Student: The target is shikimate kinase from Gammaproteobacteria: MSNTSKHHTESQDAAGFNIALIGMPGAGKSSIGRALAAGCGATFIDTDHLIESRHKASLQQLLQQYGYAALREWEEQEIFALNVEAGKPCIIATGGSAVYSDGAMRKLRDITTLVYLHISPATMIARVQAGDEHQRGLARPENQSLEQLYAEREPLYRAAATQIIHCDDMDVQAITSKLLNEISKPAAK

The starting minibinder is: MTNSDYSRELFEYLSLEELRAYREHAVAQLERVERNLGDPSNRRMAADFREIIADADAEIAALQ

Computed backbone of the complex, before any changes:
């Protein structure tokens, strides 16, 4: 029996593995993505950097000038424009609001293993309050609490993802090693 | 973790008012994905949001 209908096309080849990271502010998408790319020899792509490069301005300047809705639209467009090549693995870090685009999430699942870096509400709140994560003008109503932001987005991340990594008790190196191990497992069967 | 496990983790951080708002947002998401159930991803999401709504309803009832 052929399994061609159950396997994705060339974008999911065994020689290349591509990973996209989604998750809340404070999940460490950029830090883990850079470490993972270094550990497996992959190219690291950050969609915030793609936006900055295309518009020749910092993300903060673009937020101030054009507003959050424009940046969400631009991130969606950058994701749609991504091309992955066989034999050139890449790791993609996304912005926290990319999950609102069903089309972008579908694209990422088609070309990558879409990994949700889960952190608990307590961990997100602690990291945001400590100032570890830049509050880059996340799209939320002025009266929306961090708990409400979490509640709104968390189910979307879970529903979108191919795989979930629970990160609360793990540092960057541990998460990176876990991901490398999961992805590098022999295809023995 | 099941959907209910994630809900239990989250509910510890929500007031009753916030939980009601959460439920309303989950209903809105369900309505969104139900507009195109021909998409298999939307069918999976609809099932998830139905579980979320059920868990929220149970928690709201327990808190009243």

All structures and outcomes here are computed predictions, not measurements. What happens when the binder gets M1Y, Y6R, E18R and D39W?

Tutor: This candidate is predicted to be strongly deleterious. In the parent sequence, Met1 and Tyr6 touch the target's His166, Glu18 meets its Gln148, and Asp39 forms a salt bridge with its Arg106. No reliable binding arrangement emerges afterward, and no single change can be blamed.

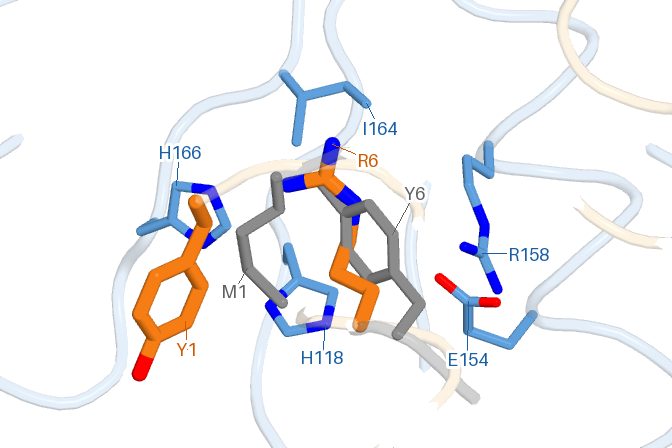
Y6R and M1Y near target His118, Arg158 and His166, with old side chains gray, new ones orange and target residues blue. Dashes in these pictures mark polar contacts in a single prediction; the text goes by what most predictions agree on, which may be fewer bonds.

Student: What about M45R, in helix 3?

Tutor: It is predicted to be neutral, so the parent sequence stays. Arginine keeps methionine's contact with target Ala159 and adds a salt bridge to target Asp102. Binder Phe49 loses touch with target Pro155, however, which may offset the gain.

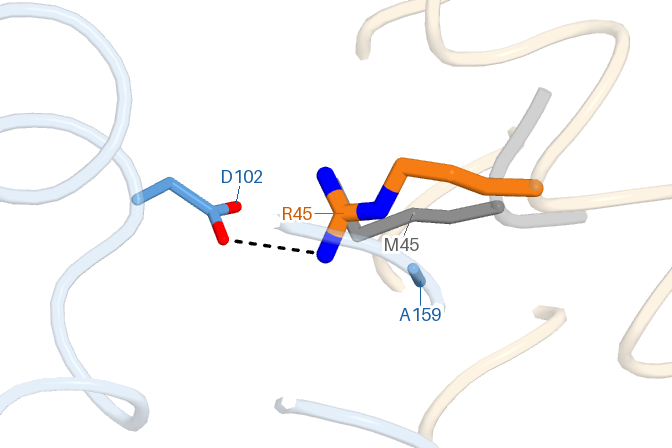
M45R with target Asp102 and Ala159.

Student: How do E9Q, Y22F, D48Y and F49L fare together?

Tutor: They are predicted to destabilize the complex severely. On the target, Glu9 originally hydrogen-bonds to His118, Tyr22 rests on Ala151, Asp48 grazes Ala159, and Phe49 covers Pro155 and Leu156. The candidate has no dependable placement, so the individual effects are unclear.

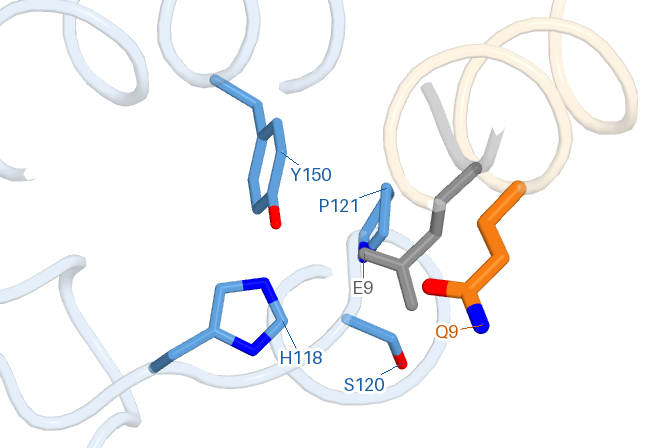
E9Q with target His118, Ser120, Pro121 and Tyr150.

Student: And Y6Q alone?

Tutor: That is predicted to be highly deleterious. Tyr6, in helix 1, lies against the target's His118, Arg158 and His166, and hydrogen-bonds to the last. With glutamine the binder finds no convincing position, perhaps because the smaller side chain cannot cover this patch.

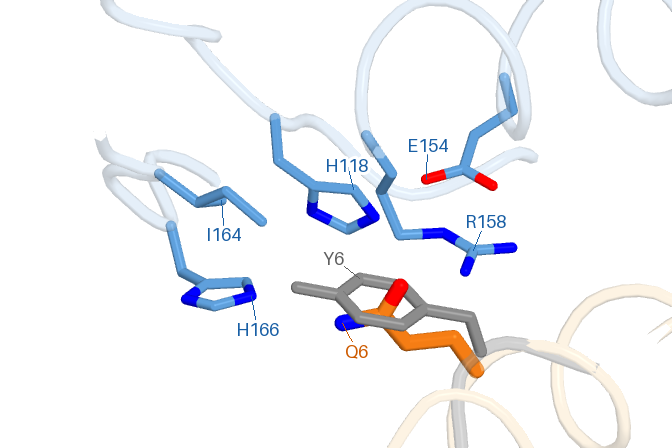
Y6Q overlaid on the parent's pose, near target His118, Arg158 and His166.

Student: What does E18Q do in helix 2?

Tutor: It is predicted to destabilize the complex greatly. Glu18 rests against target Gln148, whereas glutamine only brushes target Ser145. The two side chains are similar in size, so the missing negative charge may matter, though the contacts don't show why.

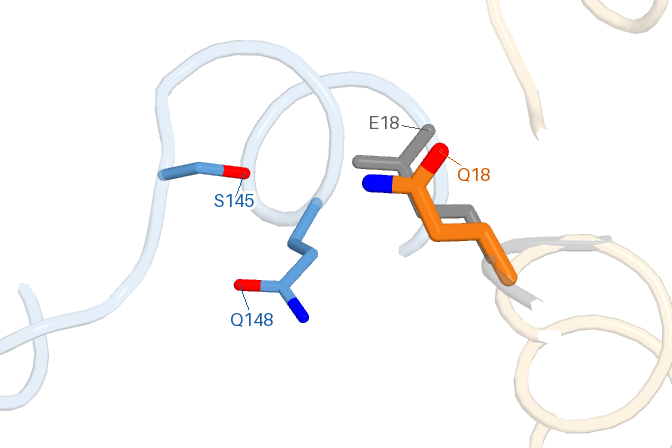
E18Q with target Ser145 and Gln148.

Student: And E18D at the same position?

Tutor: This change is predicted to be beneficial, and the candidate becomes the parent sequence. Aspartate turns the contact with target Gln148 into a hydrogen bond, and binder Arg44 gains one to the backbone of target Ala159. A shorter side chain may place the retained charge better.

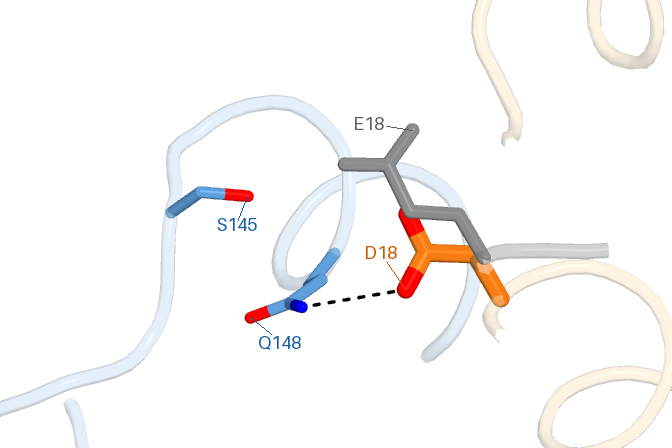
E18D with target Ser145 and Gln148.

Student: What does Y6R do by itself?

Tutor: It is predicted to stabilize the complex and is carried forward. Arg6 keeps target His118 and adds Ile164, while giving up Arg158 and His166. Binder Ser7 now hydrogen-bonds to target Arg158, and binder Asn3 does so through its backbone instead of its side chain, although Arg44 loses its new bond. Arginine may supply reach that glutamine lacks.

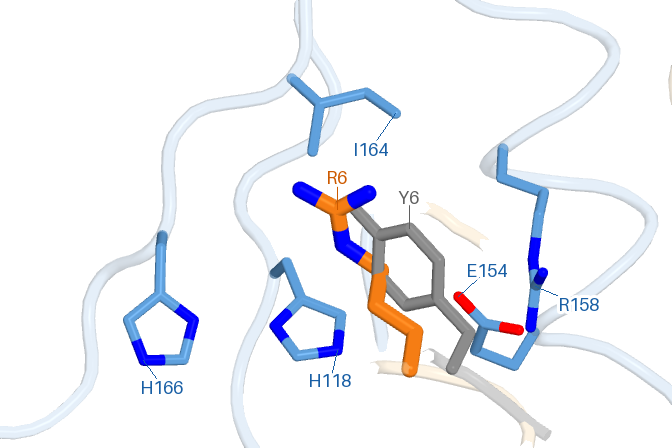
Y6R with target His118, Arg158, Ile164 and His166.

Student: How about F49V, in helix 3?

Tutor: A strongly deleterious effect is predicted. Phe49 spreads across the target's Pro155, Leu156 and Ala159, and with valine no trustworthy pose remains. Valine is probably too short to fill this nonpolar patch, and it also suits helices less well.

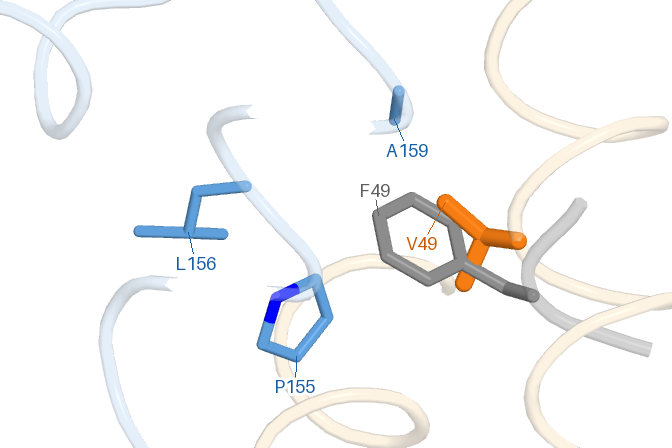
F49V with target Pro155, Leu156 and Ala159.

Student: What follows from S7D, in helix 1?

Tutor: The change is predicted to destabilize the complex sharply. Ser7 hydrogen-bonds to target Arg158, but aspartate holds no lasting contact despite its complementary charge. Binder Asn3 also loses Arg158, binder Tyr22 picks up target Glu154, and binder Glu9 ends up near the like-charged target Asp168. The binder seems to shift rather than accommodate aspartate.

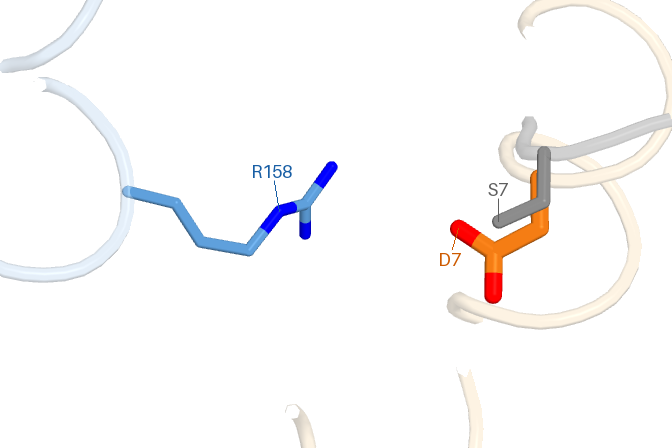
S7D near target Arg158, with the old binder overlaid on the new pose.

Student: What about E9D, Q29M, S41E and I52N?

Tutor: The combination is predicted to be very deleterious. In the parent sequence, Glu9 meets the target's Ser120 and Pro121, Gln29 its Leu156, and Ile52 its Pro155 and Arg158, while Ser41 skims its Arg109. The candidate cannot be placed reliably. Making Ile52 polar could hurt, but its effect isn't isolated.

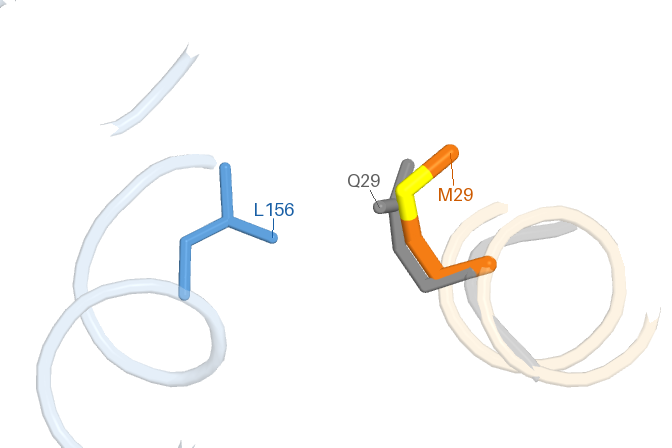
Q29M overlaid on the parent's pose, beside target Leu156.

Student: And R6E, E9L, L14Y and R32M?

Tutor: Together they are predicted to destabilize the complex badly, leaving its geometry uncertain. They replace Arg32, which forms a salt bridge with target Asp102, and the residues touching the target's His118, Ile164, Ser120, Pro121 and Ala151. Methionine cannot make that bridge, but any of the changes could contribute.

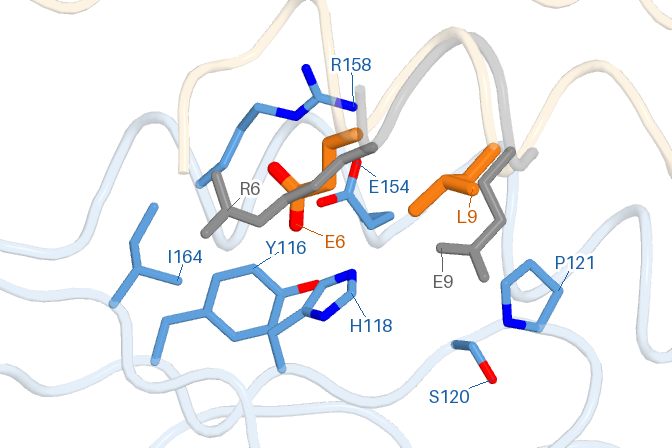
R6E and E9L overlaid on the parent's pose, near target His118, Ser120, Pro121 and Ile164.

Student: What does P40A do in helix 3?

Tutor: A neutral effect is predicted, and the change isn't kept. Neither proline nor alanine stays in contact with the target. Binder Arg44 regains its hydrogen bond to the backbone of target Ala159, with no evident benefit.

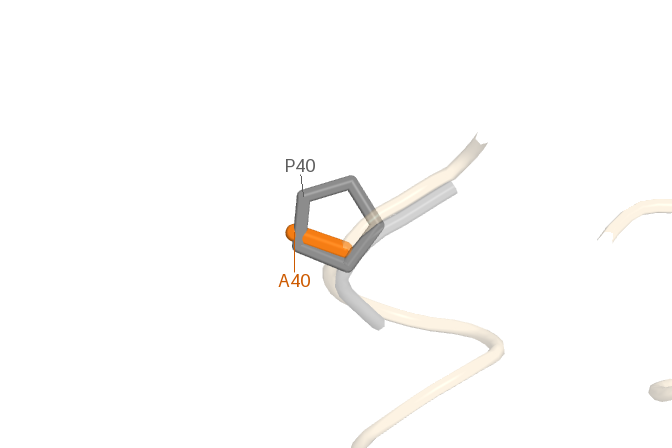
P40A, with no target residue close enough to draw.

Student: How do R6Y, S41F, M45R and D48T fare?

Tutor: They are predicted to be beneficial, and all enter the parent sequence. Ser41 scarcely reaches the target, but Phe41 nestles against its Met105, Arg106, Arg109 and Ala160. The restored Tyr6 keeps target His118 and Ile164 and regains Arg158. Arg45 bridges to target Asp102, though near the like-charged Arg106, and Thr48 touches target Arg158 as well as Ala159. Binder Asn3 and Tyr22 also gain hydrogen bonds to Arg158. The credit belongs to the group.

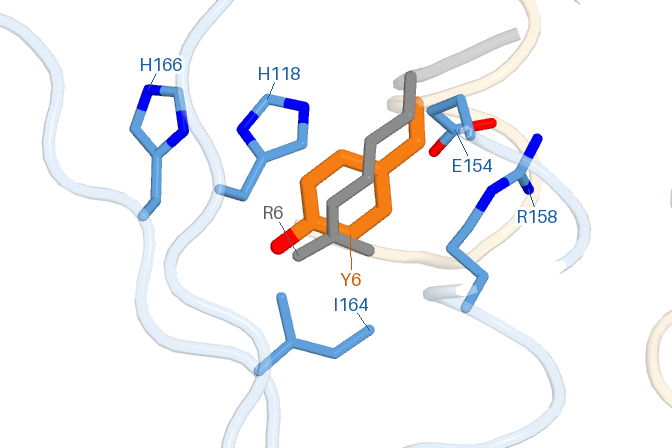
R6Y with target His118, Arg158, Ile164 and His166.

Student: And F49L alone?

Tutor: It is predicted to be deleterious. Leucine keeps target Ala159 but loses Pro155 and Leu156, and binder Glu9 slips off target Ser120 and Pro121. Taken with valine, this suggests the patch needs the breadth of phenylalanine's ring.

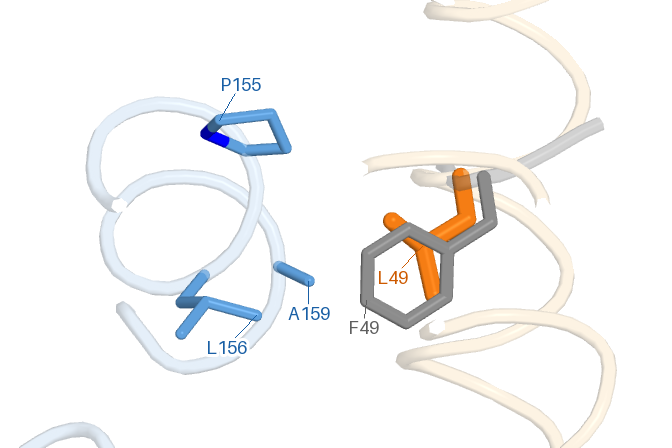
F49L with target Pro155, Leu156 and Ala159.

Student: What about F41T?

Tutor: This is predicted to destabilize the complex. Threonine hydrogen-bonds to target Arg109 but gives up Met105, Arg106 and Ala160. Binder Ser7 and Tyr22 also lose their bonds to target Arg158, although Tyr6 gains one to His166. A small polar side chain apparently cannot replace a ring lying against methionine and the arginines' carbon chains.

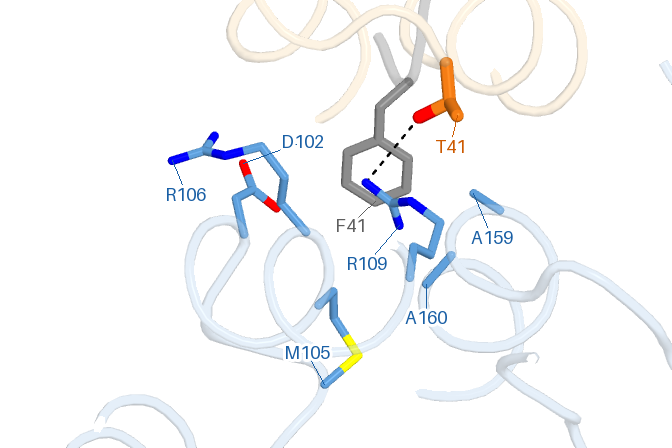
F41T with target Met105, Arg106, Arg109 and Ala160.

Student: Which design is best overall?

Tutor: The one carrying E18D, S41F, M45R and D48T, with position 6 back to tyrosine. It is predicted to be strongly beneficial relative to the start, with a confidently modelled interface: MTNSDYSRELFEYLSLEDLRAYREHAVAQLERVERNLGDPFNRRRAATFREIIADADAEIAALQ

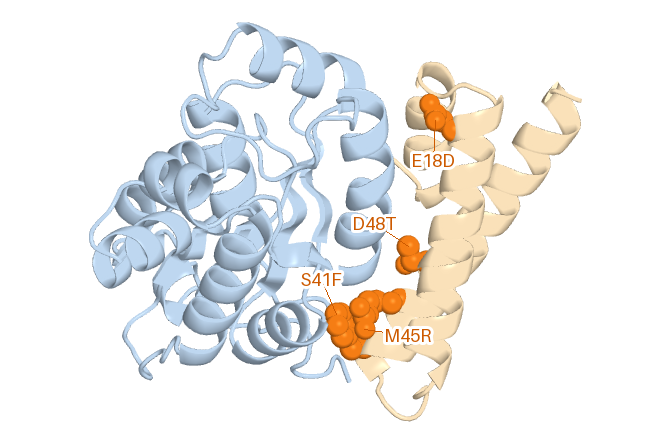
The final complex, with the target pale blue, the binder pale orange and side chains differing from the start as orange spheres.

Student: So what does this target want from a binder?

Tutor: The predictions favor aromatic rings in helix 3: Phe49 over the target's Pro155, Leu156 and Ala159, and Phe41 against its Met105, Arg106, Arg109 and Ala160. Position 6 suits a large side chain, tyrosine or arginine, against target His118 and Ile164. Target Arg158 takes hydrogen bonds from the binder's uncharged Asn3, Ser7 and Tyr22.

Aspartate is favored at position 18, although its contact with target Gln148 doesn't persist in the final model. Binder Arg32 and Arg45 pair with target Asp102, and binder Asp39 with target Arg106, but adding Arg45 alone is predicted to be neutral, so a salt bridge guarantees nothing.

The predictions argue against shrinking either phenylalanine, placing glutamine at 6 or 18, and putting aspartate at 7.